Interviewer: What surface does the binder cover on this DUF1076 domain-containing protein from Enterobacteriaceae?

The target sequence is MADSVENQLNGGNSFLDVFSTYMGQVISEFMHSNDNRIELLQRRLHSCSFLVNIEEMSYIDEALQCPITLAIPQRGVFLRNAEGSRVCSLYDEMALSRIINDGMHHPLSREPITLSMLVAREQCEFDCSIGHFTVRSDCYSV

The starting design, a 91-residue minibinder, is SIKETFKELRKRSRKLFKRAKEKKDAKAFIAWLKAWMSVLEIIKEEMKKTGIRDDRLYRKIDMLYEAASVLIEIAEKEEKEKKKKKKKKKK

In silico complex, binder last:
């Protein structure tokens, strides 16, 4: 069944109204799905966050600075520098939480932040040979 | 941000929609469809990158994109035919 575009425009009760309704539905459904994703990211962020012990980690001051705040966080979390990267950086929990809530992209890679990018403290170690934190190769999620 | 992008697009869409409907303006109709196709592309790419697995939403996006694309082709063909008839009349 073929409908004429001219008839839809001329009818006034048109495809335009139906198409607009469906576009609104798509945006609403996407925003709902995105809100669910943000909630999961926030739960992962909180579960991976930890109190930064400067005395335990103090010999690597530059590596402890959050790329967002440029200060050593009180409560931090490790975030992979890009999707699938072994290299990670320490972020201030509250600053990263704000980025996630606002739907902003990763500060370094500019891609969307994913659950796999948020790594537990015990799964990260400092690699003196490259001067960066890295994710241990025996991590359970790829 | 994506929220601000959708706000601006909704403002432009209302303007184009009103012009397309009230003045039967094929150019405004085509521009309106193209703007929404761009929105659908942005949503689909964001879903891919973030790992959203809403299969119904993917299907709905693809259907709307295809429908808009077909309608643009029809509208462009009809405008070409109108211009061709106008040229013949002038000669």
């Amino acid at each position: 069944m073929a409908d004429s575009v001219e008839n839809q425009l001329n009818g006034g009760n048109s495809f335009l109204d139906v198409f607009s309704t469906y576009m609104g539905q798509v945006i609403s459904e996407f925003m709902h799905s995105n809100d669910n994703r943000i909630e999961l990211l926030q739960r992962r962020l909180h579960s991976c966050s930890f109190l930064v012990n400067i005395e335990e980690m103090s010999y690597i001051d530059e590596a402890l600075q959050c790329p967002i705040t440029l200060a050593i966080p009180q409560r931090g979390v490790f975030l992979r520098n890009a999707e699938g990267s072994r290299v990670c950086s320490l972020y201030d929990e509250m600053a990263l939480s704000r980025i996630i809530n606002d739907g902003m992209h990763h500060p370094l890679s500019r891609e969307p932040i994913t659950l796999s990018m948020l790594v537990a403290r015990e799964q990260c170690e400092f690699d003196c040979s490259i001067g960066h934190f890295t994710v241990r190769s025996d991590c359970y999620s790829v | 941000s994506i929220k601000e992008t959708f706000k601006e697009l909704r403002k432009r869409s209302r303007k184009l929609f009103k012009r397309a409907k009230e003045k039967k303006d094929a150019k405004a109709f085509i521009a309106w469809l193209k703007a929404w196709m761009s929105v659908l592309e942005i949503i689909k790419e964001e879903m891919k990158k973030t790992g959203i697995r809403d299969d119904r939403l993917y299907r709905k996006i693809d259907m709307l994109y295809e429908a808009a694309s077909v309608l643009i082709e029809i509208a462009e063909k009809e405008e070409k035919e109108k211009k061709k008839k106008k040229k013949k009349k002038k000669k």

Designer: Its three helices cover a mostly helical, hydrophobic strip running through the target's F15, L16, F19, M23, V26, I27, F30 and M31, with acidic D17 and E29 alongside. All structures and outcomes here come from computation, not measurement.

Interviewer: Each design is compared with the best design so far, and substitutions are always in the binder. Is M47L with E78Q harmful or helpful?

Designer: Neither, by prediction. Leucine covers the target's F30 as methionine does. Q78 gains hydrogen bonds to target S4 and the V5 backbone, while binder D54 loses one to target S33. The starting design stays.

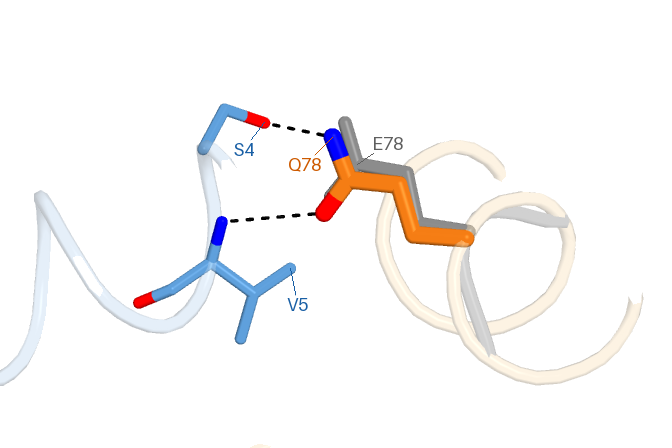
E78Q beside target S4 and V5, with the old side chain gray, the new one orange and target residues blue. Throughout, dashed lines are the polar contacts of just the one model drawn; the text counts only contacts that most of the models share.

Interviewer: After L57K and K60F, does the binder bind more or less avidly?

Designer: Far less avidly, the prediction suggests, with no reliable placement. The substitutions put a charge where L57 meets target V26 and F30, and remove K60's salt bridge to target E29. Either could be costly.

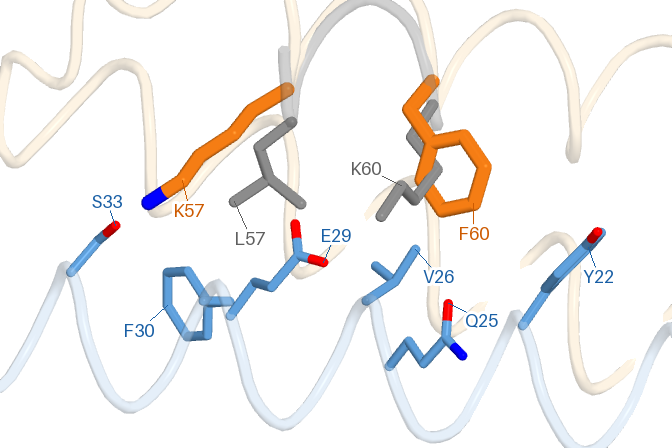
L57K and K60F near target V26, E29 and F30.

Interviewer: Evaluate the effect of L40W, E46N and L64Y on affinity.

Designer: Predicted affinity falls sharply, and the binding position becomes uncertain. L40 normally rests on target M23, L64 on F19 and Y22, and E46 on F30. Two larger rings may crowd the interface.

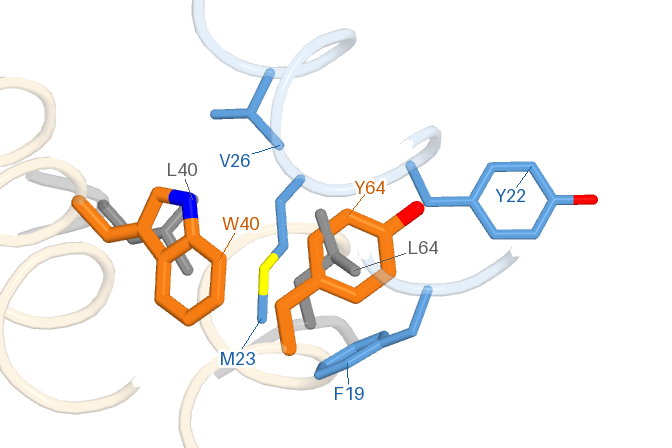
L40W and L64Y near target F19, Y22 and M23.

Interviewer: K24S, K60Q and E78K: better binder, worse or equivalent?

Designer: A much worse binder is predicted, with no dependable pose. K24's hydrogen bond to target N10 is at risk, and a charge reverses near target S4. Position 60 again cannot form its salt bridge, a possible shared cause.

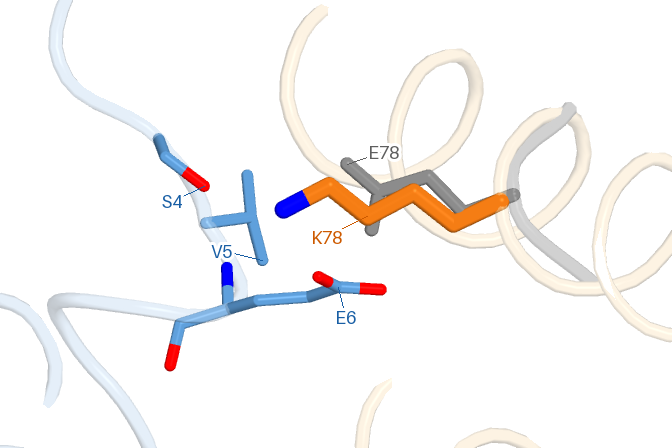
E78K near target S4, V5 and E6.

Interviewer: Are K21L, W32L and W36V likely to make it stickier?

Designer: No, it is predicted to be less sticky. The salt bridge to target D17 disappears, L32 loses target L16 and F19, and V36 no longer reaches I27. The binder shifts, perhaps because the smaller side chains underfill the strip.

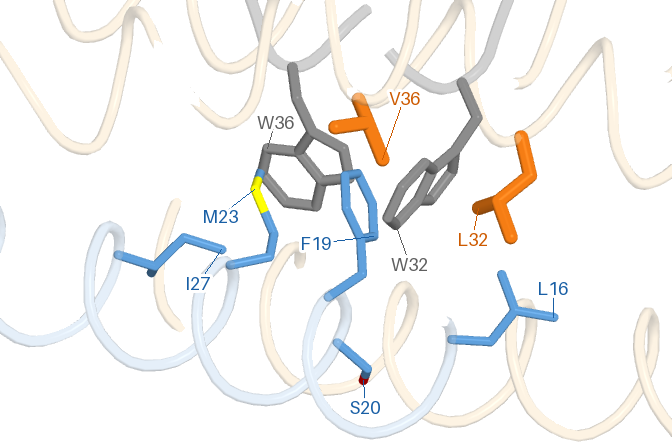
W32L and W36V near target L16, F19, M23 and I27.

Interviewer: Is F29I with L40W harmful or helpful?

Designer: Harmful, as modelled. I29 loses target L16. W40 adds target V26, but both neighboring tryptophans, W32 and W36, come off target F19, suggesting that extra bulk disturbs the fit.

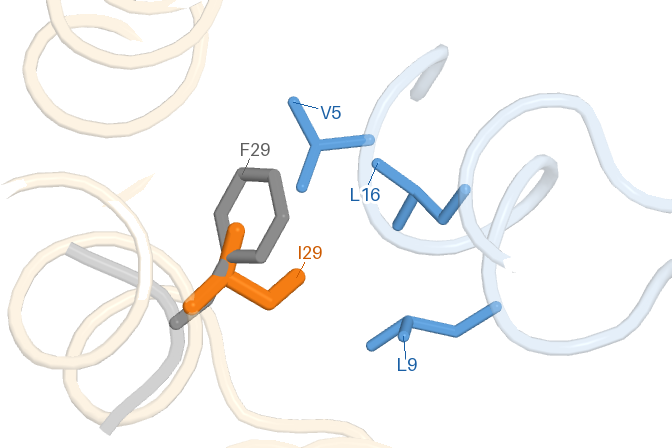
F29I beside target V5, L9 and L16.

Interviewer: More or less avid after F6I, K49A and L64Q?

Designer: Predicted binding looks unchanged. I6 keeps target F30 and M31 and adds I27, A49 settles against P112, and Q64 keeps Y22 but loses F19. Gains and losses may cancel.

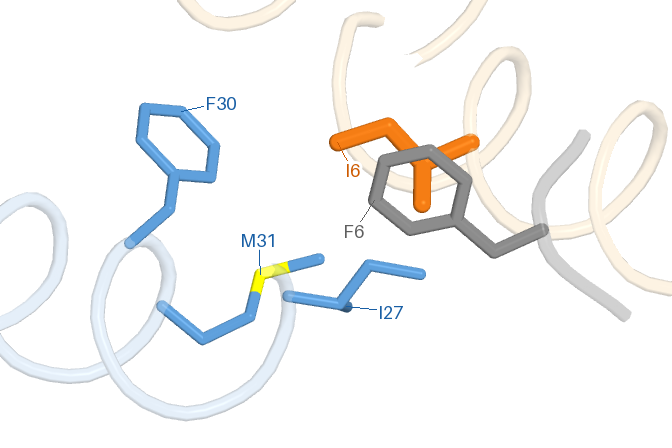
F6I beside target I27, F30 and M31.

Interviewer: What do K21R, W36Y and L57P do to affinity?

Designer: Computed affinity drops steeply, and no convincing pose emerges. Arginine keeps the charge facing target D17, but tyrosine offers F19, M23 and I27 a smaller, more polar ring. Proline may also disrupt the binder's third helix.

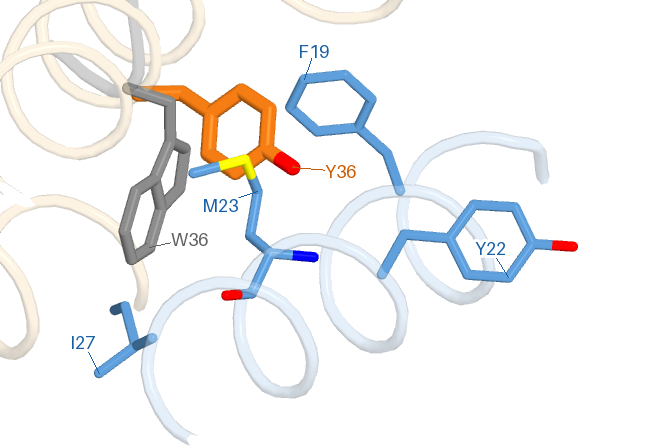
W36Y near target F19, M23 and I27.

Interviewer: Evaluate W32F, E46Y and T50V: better, worse or equivalent?

Designer: A better binder, by prediction, and now the best design so far. Where E46 meets only target F30, Y46 also reaches N34 and G103, hydrogen-bonding to N34. V50 keeps target R37 and trades P112 for G103, while F32 keeps L16 but loses F19. Tyrosine's ring and hydroxyl plausibly suit this partly polar edge, though the three effects cannot be separated.

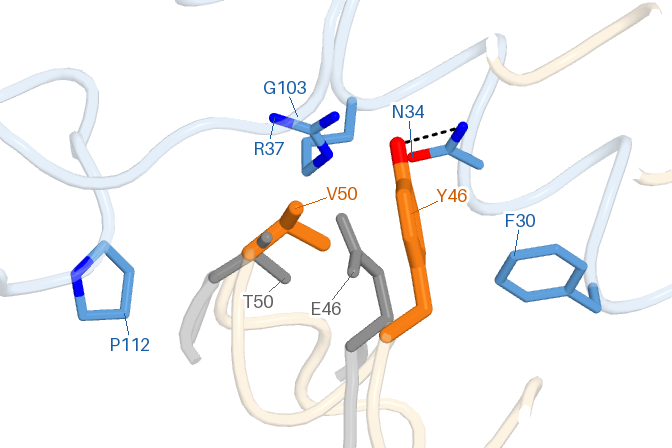
E46Y and T50V near target F30, N34, R37 and G103.

Interviewer: On that design, are L71Q and E78V likely to add stickiness?

Designer: Yes, it is predicted to be stickier, and both substitutions carry forward. Q71 still meets target F15, while V78 gives up contacts with S4 and V5. Elsewhere, binder I2, F29 and F32 gain target M31, F15 and F19, respectively. The benefit may come from this resettling along the strip.

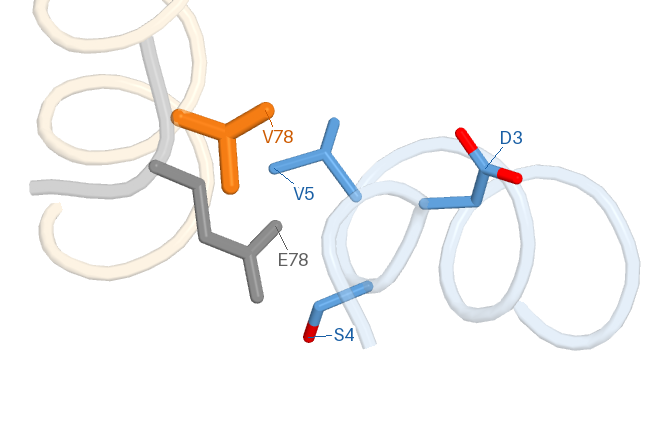
E78V near target D3, S4 and V5.

Interviewer: Is I43S with A67D harmful or helpful?

Designer: Harmful, the prediction says. Both positions keep their partners, but target F30 now faces a small polar serine and F15 a charged aspartate. Neither is likely to suit an aromatic surface.

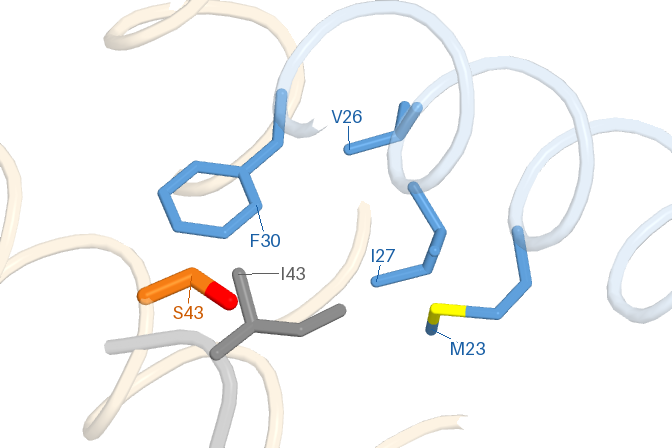
I43S near target I27 and F30.

Interviewer: Does it bind more or less avidly after D54Y and A75R?

Designer: Apparently neither, as computed. Y54 exchanges a glancing contact with target S33 for a hydrogen bond to E29, and position 75 still has no lasting partner. Neither is kept.

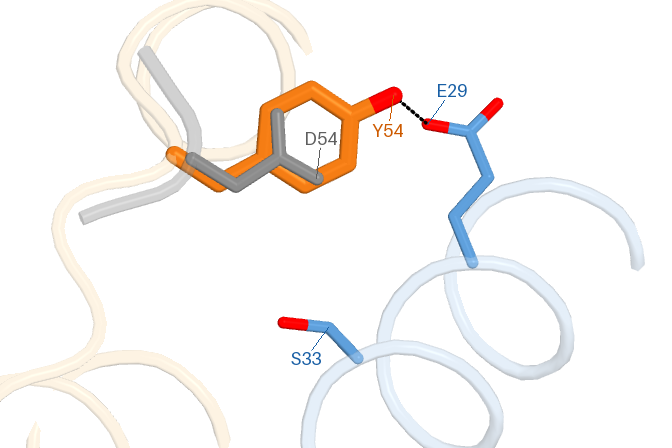
D54Y beside target E29 and S33.

Interviewer: Evaluate the effect of L33H and Y46S on affinity.

Designer: Predicted affinity decreases greatly. H33 brings polarity against target F15 and F19. S46 retains target F30 but loses N34 and G103, and binder K49 loses its hydrogen bond to the G103 backbone.

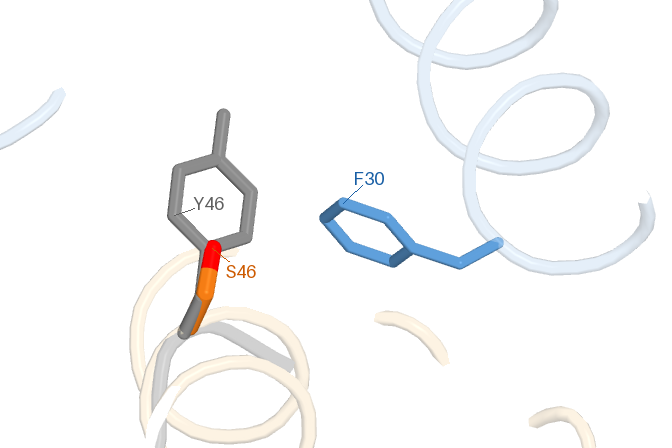
Y46S beside target F30.

Interviewer: K3I, Y46S and K60R: better, worse or equivalent?

Designer: Far worse, by prediction. I3 keeps target M31, and R60 preserves the E29 salt bridge while adding a hydrogen bond to Q25. The losses at target N34 and G103 recur, making Y46S the leading suspect, though it never appears alone.

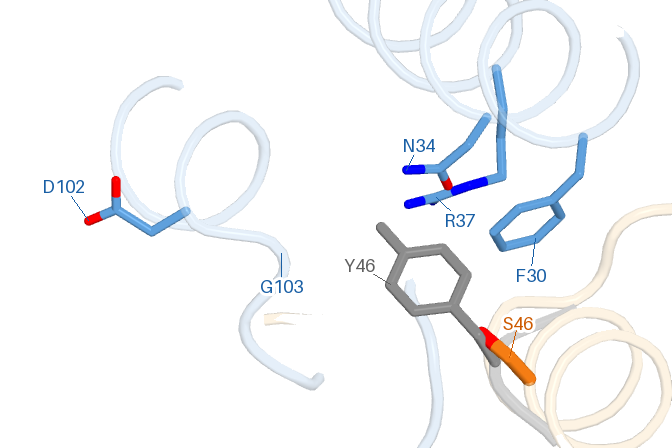
Y46S near target F30, N34 and G103.

Interviewer: Are E73K, I74E and E81R likely to make it stickier?

Designer: No, predicted stickiness is about the same. None of these positions holds a contact with the target before or after, which probably explains the tolerance.

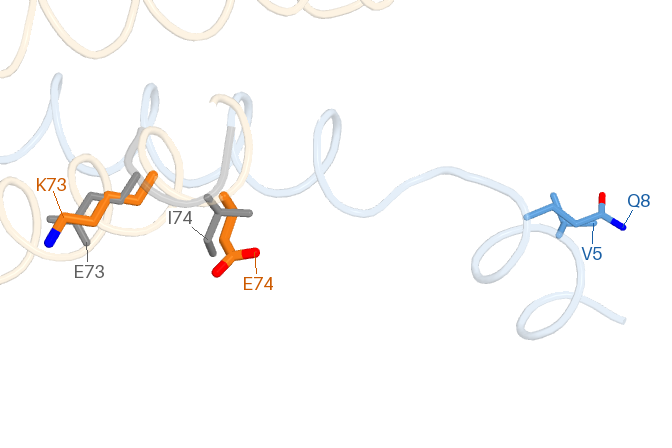
E73K and I74E with target V5 and Q8.

Interviewer: Is R10H with G51I harmful or helpful?

Designer: Harmful, as modelled. Only faint contacts vanish directly, with target G24, I27 and P112. But binder Y46, K49 and V50 all lose target G103. Replacing a flexible glycine with branched isoleucine may distort the adjoining loop.

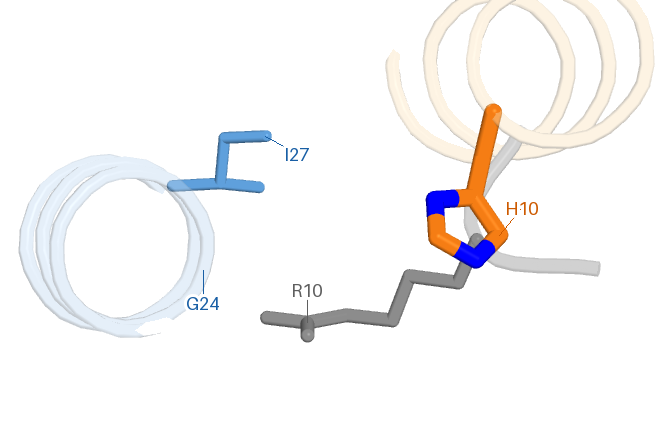
R10H near target G24 and I27.

Interviewer: More or less avid after L33F and K49R?

Designer: The prediction shows little change, so neither is kept. R49 reproduces lysine's contacts with target G103 and H105. F33 adds target L16 to F15 and F19, but a few hydrophobic contacts slip elsewhere.

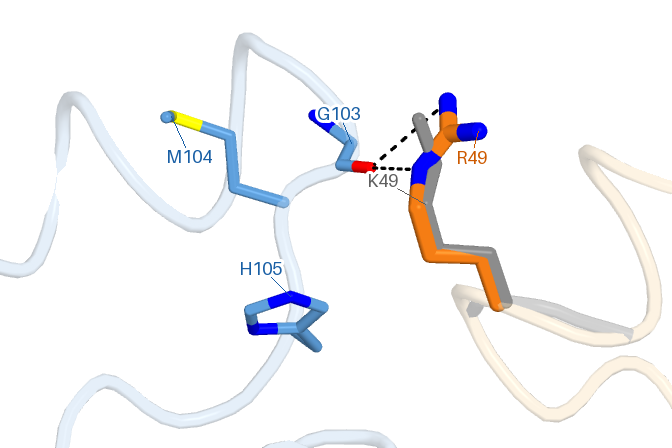
K49R beside target G103, M104 and H105.

Interviewer: How do M47W and D54Q affect affinity?

Designer: Predicted affinity decreases sharply. W47 still meets target F30, and Q54 loses only a light touch on S33. However, binder Y46 and K49 release target G103, and K49 also leaves H105. The bulky tryptophan may push this end away.

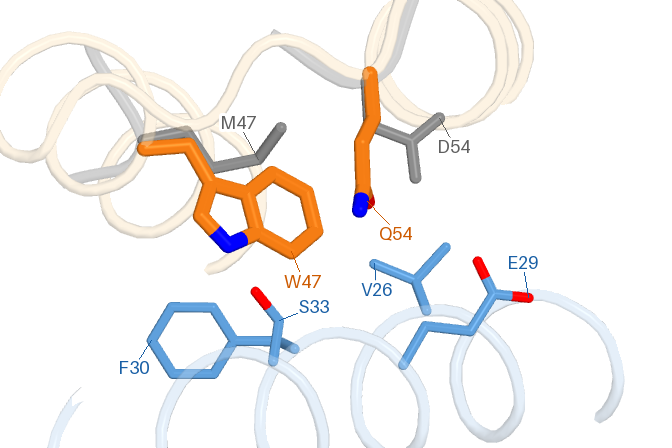
M47W and D54Q near target E29, F30 and S33.

Interviewer: Which design is best overall?

Designer: The one carrying W32F, E46Y, T50V, L71Q and E78V. It is predicted to bind far better than the start, with a confidently modelled interface.

Its sequence is SIKETFKELRKRSRKLFKRAKEKKDAKAFIAFLKAWMSVLEIIKEYMKKVGIRDDRLYRKIDMLYEAASVQIEIAEKVEKEKKKKKKKKKK

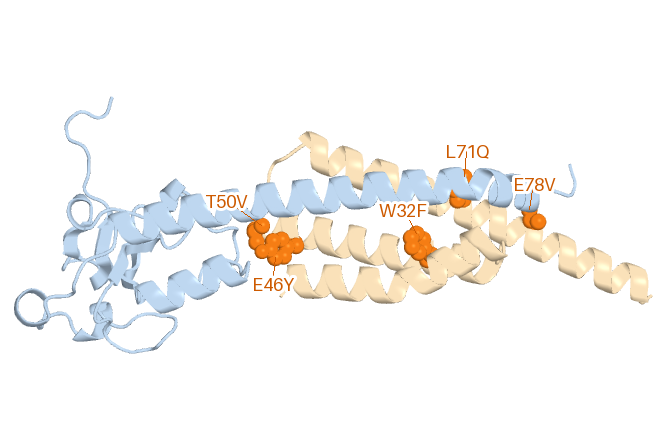
The final complex, with the target pale blue, the binder pale orange and side chains that differ from the start as orange spheres.

Interviewer: What does this target want from a binder?

Designer: The predictions favor well-fitted hydrophobic cover. Binder F29, F32, L33 and W36 lie over the target's F15, L16 and F19, binder L40 over M23, and binder F6, I43, M47 and L57 around V26, I27 and F30. At the edges, they favor positive side chains at 21 and 60 facing target D17 and E29, tyrosine at 46 reaching N34, and lysine or arginine at 49 bonding to the G103 backbone.

Since the substitutions come in groups, individual blame is inferred. Still, the predictions argue against tryptophan at 40 or 47, shrinking 36 or 46, small polar or charged groups at 43 or 67, lysine or proline at 57, and replacing G51 with a bulky residue.